# Shaping a nanobody against a head-tail connector protein

A lone arginine sits in a loop beside a stretch of helical surface, where leucines and aromatic rings lie among polar and charged side chains. This is our site on the head-tail connector protein of Enterococcus casseliflavus. Every verdict on binding here comes from a predicted score for the interface, and the structures too are computed, not measured.

The target sequence: MDLNEIKNYLRVDHSFDDTLLTTLKKVAEEYVYSAIELKNVQDSRFDLAVLLLIGHFYSNRSATTGENISSLPLGVTSLIHQLRGLGSDT

The starting nanobody: QVQLQESGGGLVQPGGSLRLSCAASGSDAHIYLFGWYRQPPGKQREWVATINDEDGTDYADSVKGRFAISRDNAKNTVYLQMNDLKPEDTAVYYCNALAALQMSWGQGTQVTVSS

Backbone model:
Amino acid sequence: MDLNEIKNYLRVDHSFDDTLLTTLKKVAEEYVYSAIELKNVQDSRFDLAVLLLIGHFYSNRSATTGENISSLPLGVTSLIHQLRGLGSDT
Amino acid sequence: QVQLQESGGGLVQPGGSLRLSCAASGSDAHIYLFGWYRQPPGKQREWVATINDEDGTDYADSVKGRFAISRDNAKNTVYLQMNDLKPEDTAVYYCNALAALQMSWGQGTQVTVSS
């Protein structure tokens, strides 16, 4: 999933947030990989979980202190649970 | 949660310089991104500059060439060097940081550019 796909999802038609969005993608991917404890996931639910996280942080980028930014989008938790089911513990 | 403390604001004449600092504490979490924002009197908060953990930077057009953002990872501190200050730069300046899935904000520091 590249920057242009992220920008299309968020309806961003400029480039001055490119550094922010690139960083948010990195953060979201690291979080989801850590949460599912899997590597090299090839599943659209991974991409959706990352997009939902990016959208959450991007929408709240100008939020003030005390913002509810600590709450994950509800769909992210469900997607993580589903993705963890793809792994083998043996 | 990361706690942020701004400092370095003050009164300066047009054409002058100030260096703002914002120190992060209260967490061992990696800080992926620092940002500076400002709120001019009677206006909405506006973005000024961003620096990520790979030293990538972006600036608002109104400050390009006059302001420089930098970070010292050993001190978990972000800086904003403000040169050639103008009256329209008068605002409360806030820093923020992204760590542990949270955007944290400082309390703000006043910058006043006036004769």

Numbering runs sequentially along each chain, without an antibody scheme. All replacements are in the nanobody's binding loops, CDR1 to CDR3, and each round builds on the best design so far, the current lead. The starting design has no reliable placement on the target.

## Round 1: N52L, D53Y, Q102W

What happens when N52L and D53Y in CDR2 and Q102W in CDR3 make the loops more hydrophobic? Predicted affinity is lower. Neither design settles convincingly on the target, so contacts cannot explain the drop, and the start remains the current lead.

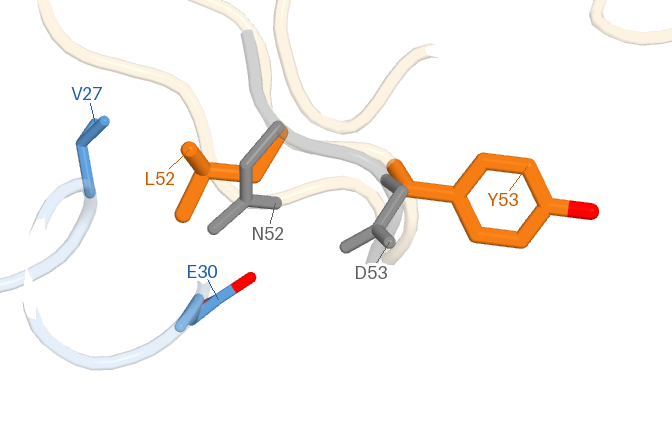
N52L and D53Y near target Val27 and Glu30, with the old binder laid onto the new pose, old side chains in gray, new ones in orange and target residues in blue. These views use one predicted model apiece and draw its polar contacts as dashes; the description keeps to bonds found in a majority of the models.

## Round 2: Y32R, M103W

How about a positive charge in CDR1, Y32R, with a broad ring in CDR3, M103W? Computed binding goes up, and both replacements are carried forward.

A credible pose now appears. Binder Arg32 rests against target Val27 and forms a salt bridge with target Glu30, despite the like charge of target Lys26 nearby. Binder Trp103 lies against target Leu20 and Arg61 and hydrogen-bonds to the backbone of target Phe57. Tryptophan offers both a flat face and a hydrogen-bond donor, which plausibly suits this spot, but the credit cannot be divided between the replacements.

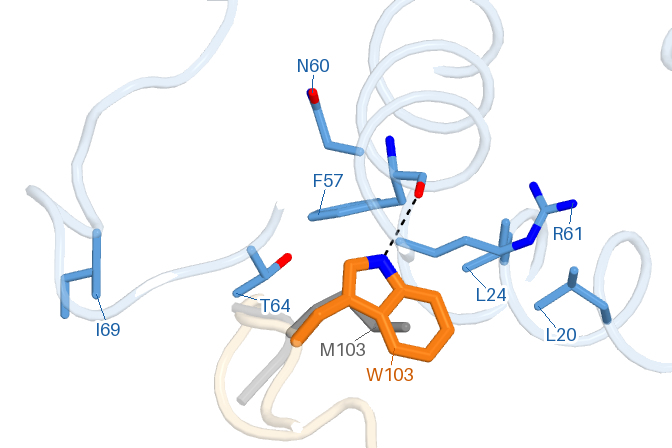
M103W among target Leu20, Leu24, Phe57, Asn60 and Arg61.

## Round 3: R32Y, N52D

Suppose R32Y restores the tyrosine while N52D puts an acid in CDR2: what follows? The variant is predicted to bind far more weakly, and its placement becomes uncertain. Tyrosine cannot form the salt bridge to target Glu30. Binder Asn52 had also hydrogen-bonded to target Thr23, and aspartate lacks its donor group, so either change could be responsible.

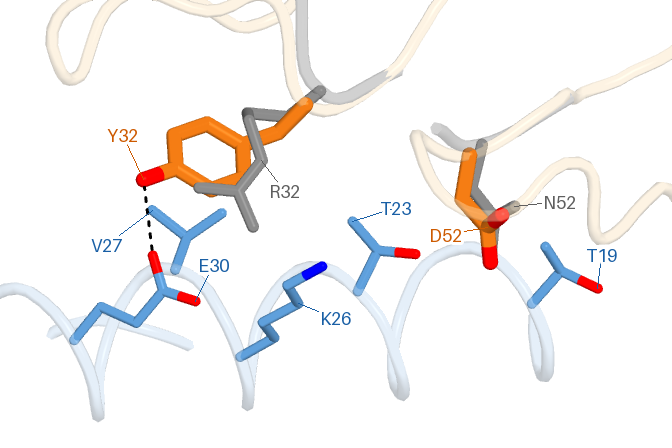
R32Y and N52D with target Thr19, Thr23, Lys26, Val27 and Glu30.

## Round 4: G56H, Y59V

Which way do G56H and Y59V, adding one ring to CDR2 and removing another, move the design? Predicted affinity is higher, and both join the current lead. The contacts do not explain why: binder His56 only grazes target Thr19, as glycine did, and binder position 59 has no lasting contact with the target in either form.

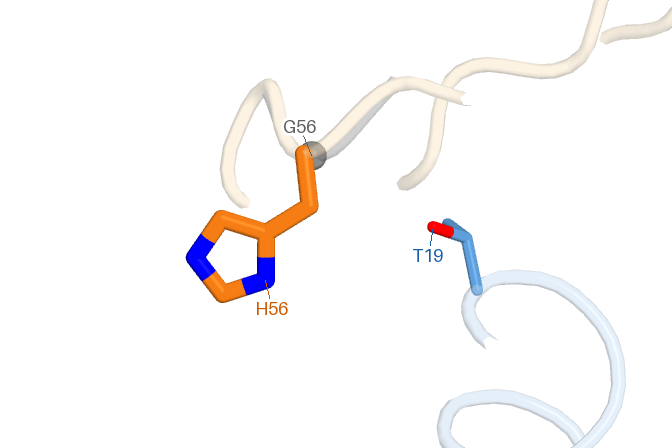
G56H beside target Thr19.

## Round 5: L33S, E54K

What comes of shrinking a CDR1 side chain with L33S and reversing a CDR2 charge with E54K? Computed binding goes down. Binder Leu33 had nestled against target Leu20 and Thr23, which serine hardly reaches. Binder Glu54 had formed a salt bridge with target Lys26, which another lysine cannot do. A new hydrogen bond from binder Asn96 to the backbone of target Arg61 apparently fails to compensate.

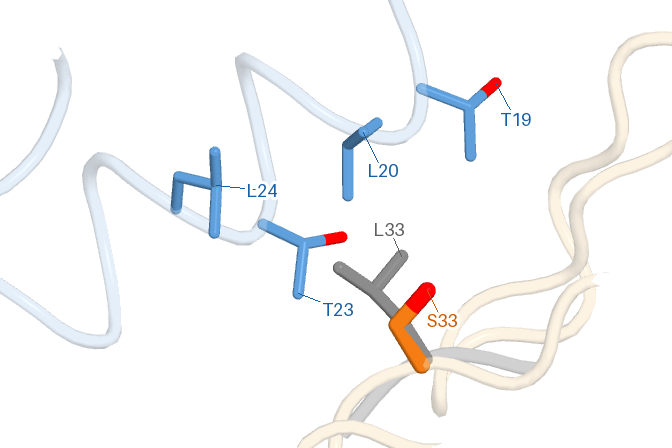
L33S with target Thr19, Leu20, Thr23 and Leu24.

## Round 6: R32Q, Q102E, W103Y

Where do R32Q in CDR1 and Q102E and W103Y in CDR3 leave us? This design is far inferior by the score. Binder Gln32 still leans on target Val27 but has no salt bridge to target Glu30. Binder Tyr103 keeps the backbone bond to target Phe57 and packs around it, though it gives up target Leu20.

Binder Glu102 now meets target Ser70, and binder Tyr37 and Asn96 bond to the backbone of target Arg61. The lost interactions seem to be worth more than these additions.

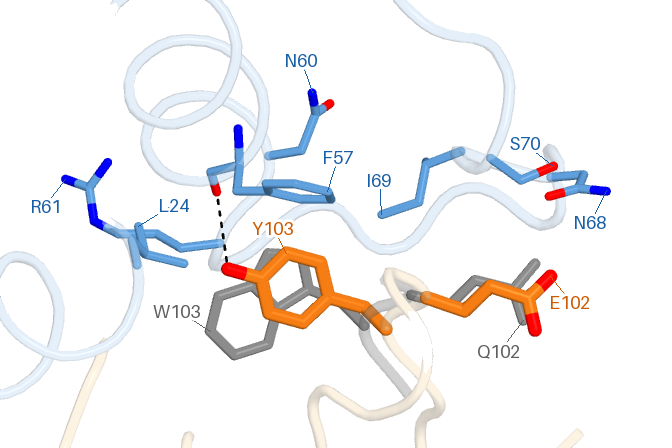
W103Y and Q102E near target Phe57, Asn60, Arg61, Ile69 and Ser70.

## Round 7: T50S, N52R, L101N

What would you expect from T50S and N52R in CDR2 with L101N in CDR3? Predicted affinity is much lower, and no dependable pose remains. Binder Leu101 had lain against the rings of target Tyr31 and Phe57, probably a poor setting for a polar amide. Arginine may also be too long for the place binder Asn52 held by target Thr19 and Thr23.

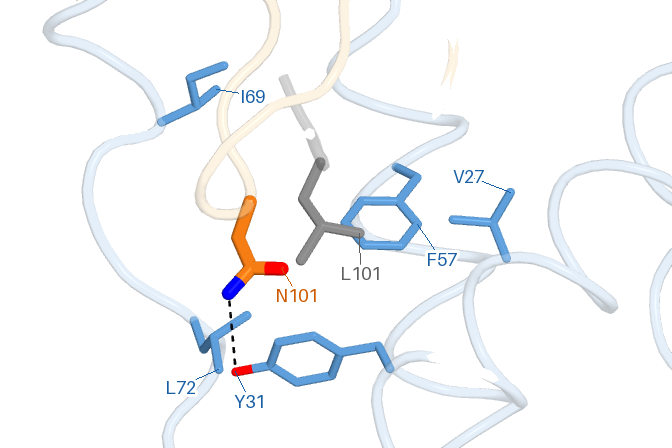
L101N near target Val27, Tyr31, Phe57 and Ile69.

## Round 8: R32P, D53T, L101H

And if each loop takes one replacement, R32P, D53T and L101H? Computed binding falls steeply, leaving the pose unresolved. Proline removes the charge that paired with target Glu30 and constrains the backbone, while histidine is more polar than the leucine that met target Tyr31 and Phe57. Both are likelier causes than the loss of binder Asp53, which only brushed target Lys26.

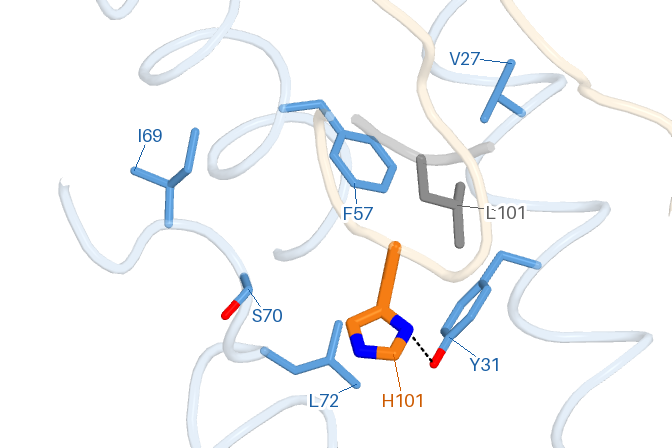
L101H with target Val27, Tyr31, Phe57 and Leu72.

## Round 9: T50I, N52Q, L101V

How do the milder replacements T50I, N52Q and L101V fare? The nanobody is predicted to bind much more weakly and cannot be placed with confidence. Glutamine is one carbon longer than the asparagine that bonded to target Thr23, and valine is one shorter than the leucine that reached target Tyr31. Reach may therefore matter alongside chemistry, though the bulkier binder Ile50 could also contribute.

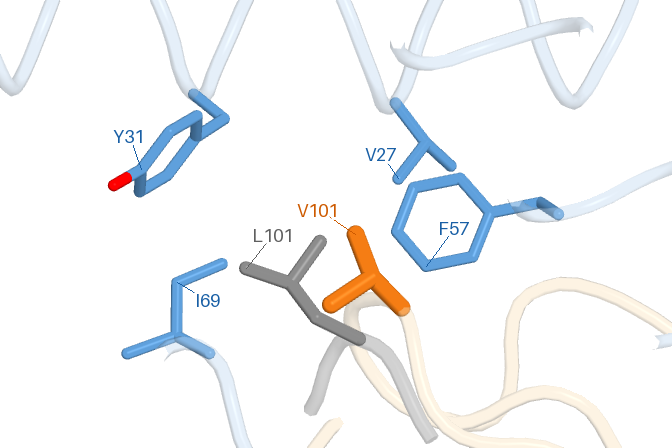
L101V near target Val27, Tyr31, Phe57 and Ile69, with the variant laid onto the earlier design's pose.

## Round 10: T50Y, L98R, W103Y

What do T50Y in CDR2 and L98R and W103Y in CDR3 bring? By the score, the result is far inferior, and it has no trustworthy pose. Binder Leu98 had lightly touched target Leu24 and Phe57, a nonpolar patch where burying a charge should be costly. The smaller ring at binder position 103 and the larger side chain at 50 cloud any single explanation.

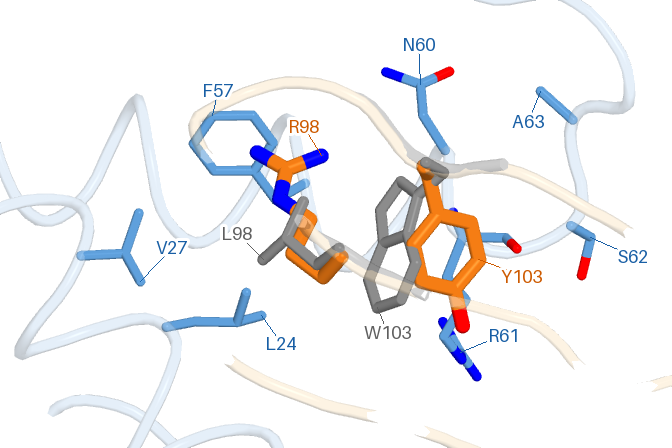
W103Y and L98R near target Leu24, Val27, Phe57 and Arg61, with the variant laid onto the earlier design's pose.

## Round 11: D58S, W103L

What if D58S and W103L trim side chains in CDR2 and CDR3? Predicted affinity is far lower, with no settled placement. Binder Asp58 had sat against target Phe16 and hydrogen-bonded to both the backbone and side chain of target Thr19, which serine may be too short to manage. Leucine's side chain cannot supply tryptophan's hydrogen bond to target Phe57.

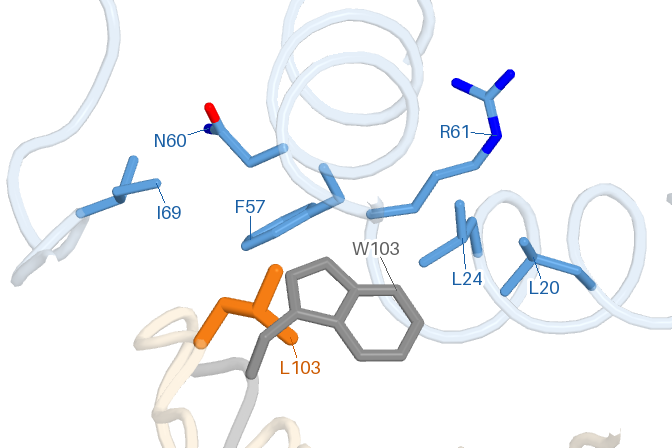
W103L among target Leu20, Leu24, Phe57 and Arg61.

## Round 12: T57S, N96D

How does the design respond to T57S in CDR2 and N96D in CDR3? Computed binding goes down sharply, and the pose shifts. Before and after, binder position 57 only skims target Thr19 and binder position 96 only skims target Arg61, so these contacts do not account for the loss. Notice that placing an acid near an arginine produces no salt bridge here.

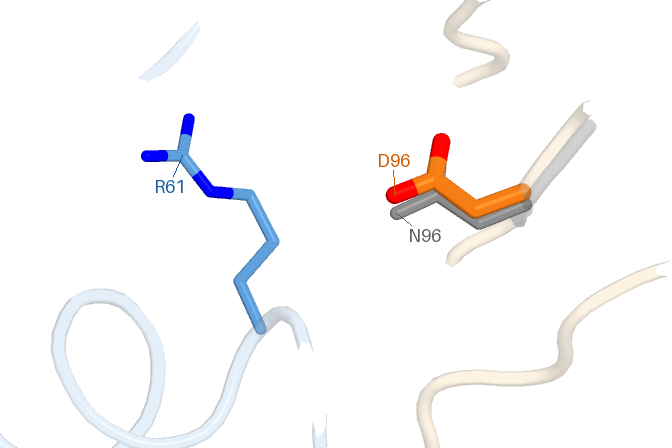
N96D beside target Arg61.

## Round 13: L33H, L98K

What follows when leucines in CDR1 and CDR3 give way through L33H and L98K? Much weaker binding is predicted, and the placement is again doubtful. Binder Leu33 had packed against target Leu20 and Thr23, while binder Leu98 lay near target Leu24 and Phe57. This largely nonpolar surface probably offers polar or charged groups little in exchange for the water they would shed.

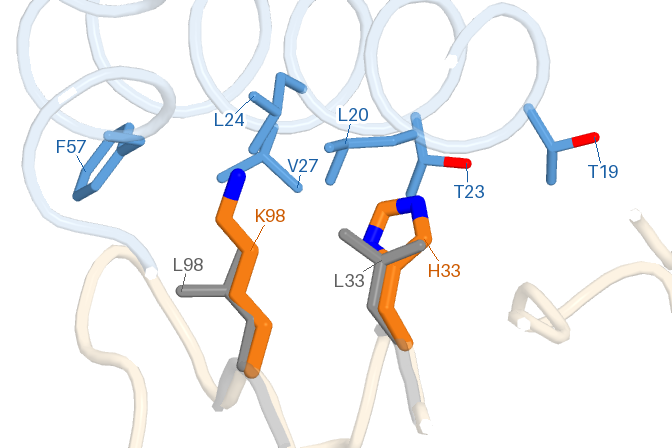
L33H and L98K near target Leu20, Thr23, Leu24 and Phe57, with the variant laid onto the earlier design's pose.

## Round 14: E54A, T57P, N96D

What is your guess for E54A and T57P in CDR2 together with N96D? The variant is greatly inferior by the score and finds no convincing pose. Alanine cannot pair with target Lys26, proline may distort the loop, and binder Asp96 recurs from round 12. Any of the three could contribute.

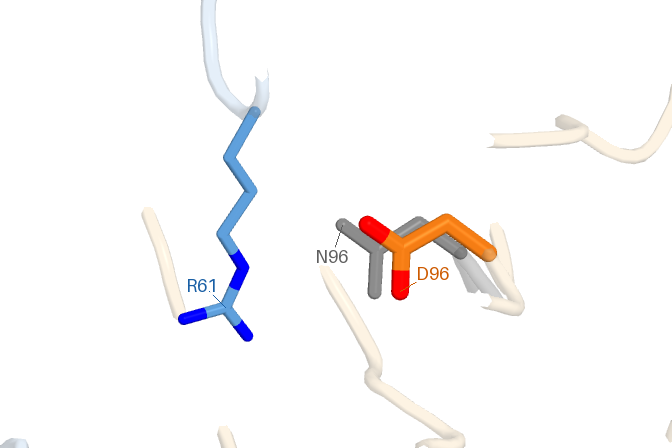
N96D with target Arg61.

## Round 15: R32T, H56Y, D58N

Does the prediction rise or fall with R32T, H56Y and D58N? Computed binding drops a long way. Binder Thr32 keeps contact with target Val27 but loses the salt bridge to target Glu30. Binder Tyr56 makes no persistent contact, and binder Asn58 holds target Thr19 while losing its backbone and target Phe16. As in round 6, touching target Val27 seems a poor substitute for the charge pair.

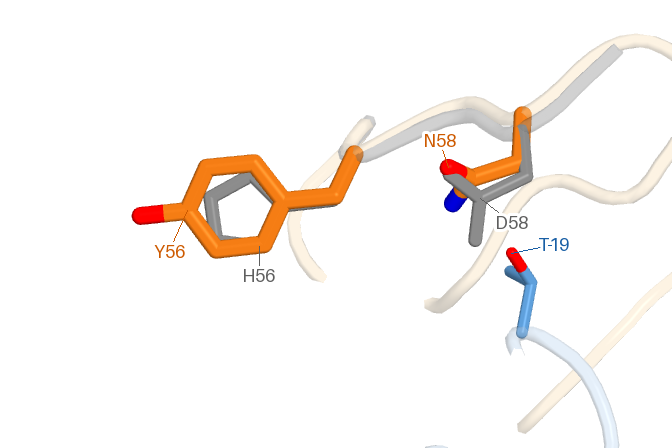
D58N and H56Y near target Thr19, with the old binder laid onto the new pose.

## Round 16: H56N, D58N

What about two asparagines in CDR2, H56N and D58N? Predicted affinity is about the same, and the current lead stays. Binder Asn56 grazes target Thr19, binder Asn58 reproduces aspartate's contacts with target Phe16 and Thr19, and binder Asn96 gains a bond to the backbone of target Arg61. The charge at binder position 58 thus looks dispensable, which points toward the other replacements in round 15.

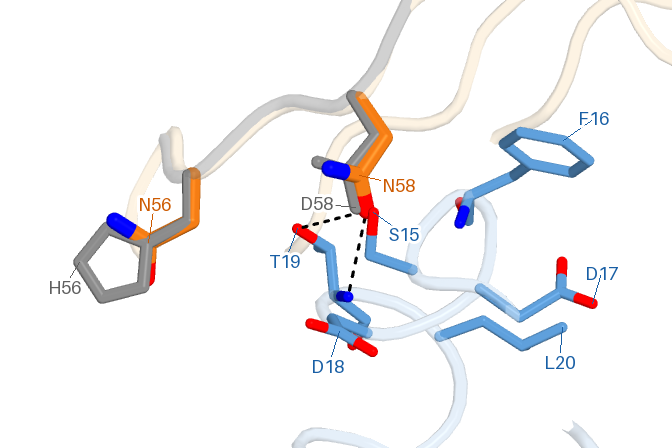
D58N and H56N beside the target stretch from Ser15 to Leu20.

## Round 17: L33F, D58E

What happens when L33F and D58E enlarge two side chains but keep their character? The design is predicted to bind far more weakly. Binder Phe33 still presses against target Leu20 and Thr23 and adds target Thr19. Binder Glu58, however, loses its hydrogen bonds and merely skirts target Ser15 through Thr19. Its extra length is a plausible cause, though the phenylalanine is not cleared.

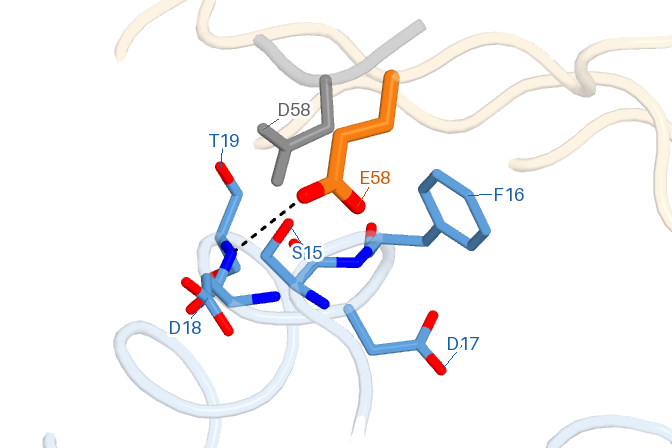
D58E with target Ser15, Phe16, Asp17, Asp18 and Thr19.

## Round 18: T57Y, N96H, L98F

How do three rings perform, T57Y in CDR2 with N96H and L98F in CDR3? This variant is predicted to bind far more tightly and becomes the current lead.

Binder Phe98 packs against target Leu24, Val27 and Phe57, a patch that leucine scarcely reached. Binder His96 lies against target Arg61 and hydrogen-bonds to its backbone, and binder Trp103 gains contact with target Leu24. Binder Tyr57 remains at the fringe of target Thr19. Closer CDR3 packing is the likely explanation, although no replacement is tested alone.

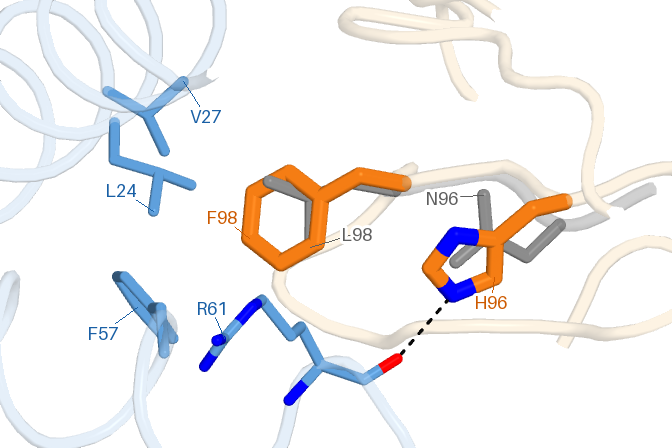
L98F and N96H with target Leu24, Val27, Phe57 and Arg61.

## Round 19: L33G, H96N

Suppose L33G removes a side chain while H96N restores the asparagine: what then? Predicted affinity is much lower. Binder Gly33 gives up leucine's hold on target Leu20, Thr23 and Leu24, binder Asn96 hardly meets target Arg61, and binder Trp103 loses target Leu24. These side chains may support one another's fit, since keeping binder Phe98 does not preserve the gain.

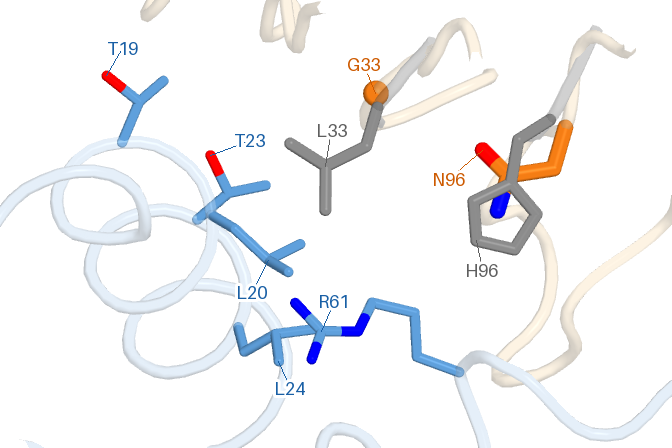
L33G and H96N with target Leu20, Thr23, Leu24 and Arg61.

## What this target wants

The best design comes from round 18 and is far superior to the start by the score. It carries Y32R, G56H, T57Y, Y59V, N96H, L98F and M103W, and its interface is predicted with confidence.

Its sequence: QVQLQESGGGLVQPGGSLRLSCAASGSDAHIRLFGWYRQPPGKQREWVATINDEDHYDVADSVKGRFAISRDNAKNTVYLQMNDLKPEDTAVYYCHAFAALQWSWGQGTQVTVSS

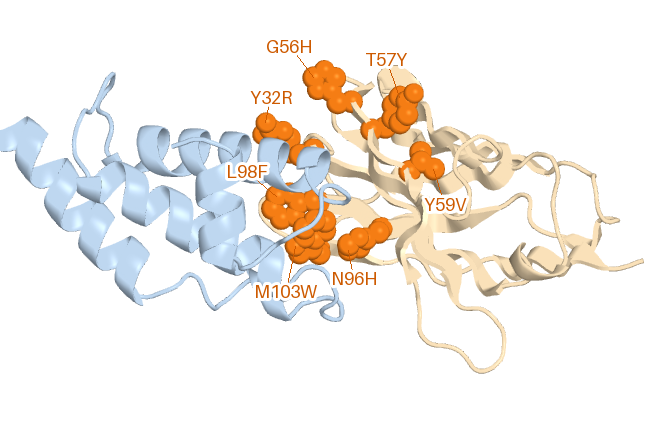
The whole final complex, with the target in pale blue, the binder in pale orange and side chains that differ from the start as orange spheres.

The predictions favor a hydrophobic center covering target Leu20, Leu24, Val27, Tyr31 and Phe57. The binder supplies it with leucines at 33 and 101, phenylalanine at 98 and tryptophan at 103. Rings that can hydrogen-bond appear to suit the adjoining backbone: binder Trp103, His96 and framework Trp105 bond to target Phe57, Arg61 and Ala63, respectively.

Around that center, they favor complementary charges, with binder Arg32 facing target Glu30 and binder Glu54 facing target Lys26. Short polar side chains suit target Thr23 and Thr19, namely asparagine at binder position 52 and aspartate or asparagine at 58. The binder's framework residues Trp47 and Asp61 cover target Phe16.

Because the replacements come in groups, advice on any single position is an inference. With that caution, the predictions favor keeping both salt bridges and avoiding polar or smaller residues at binder positions 33, 98 and 101, longer side chains at 52 and 58, aspartate at 96, and anything smaller than tryptophan at 103.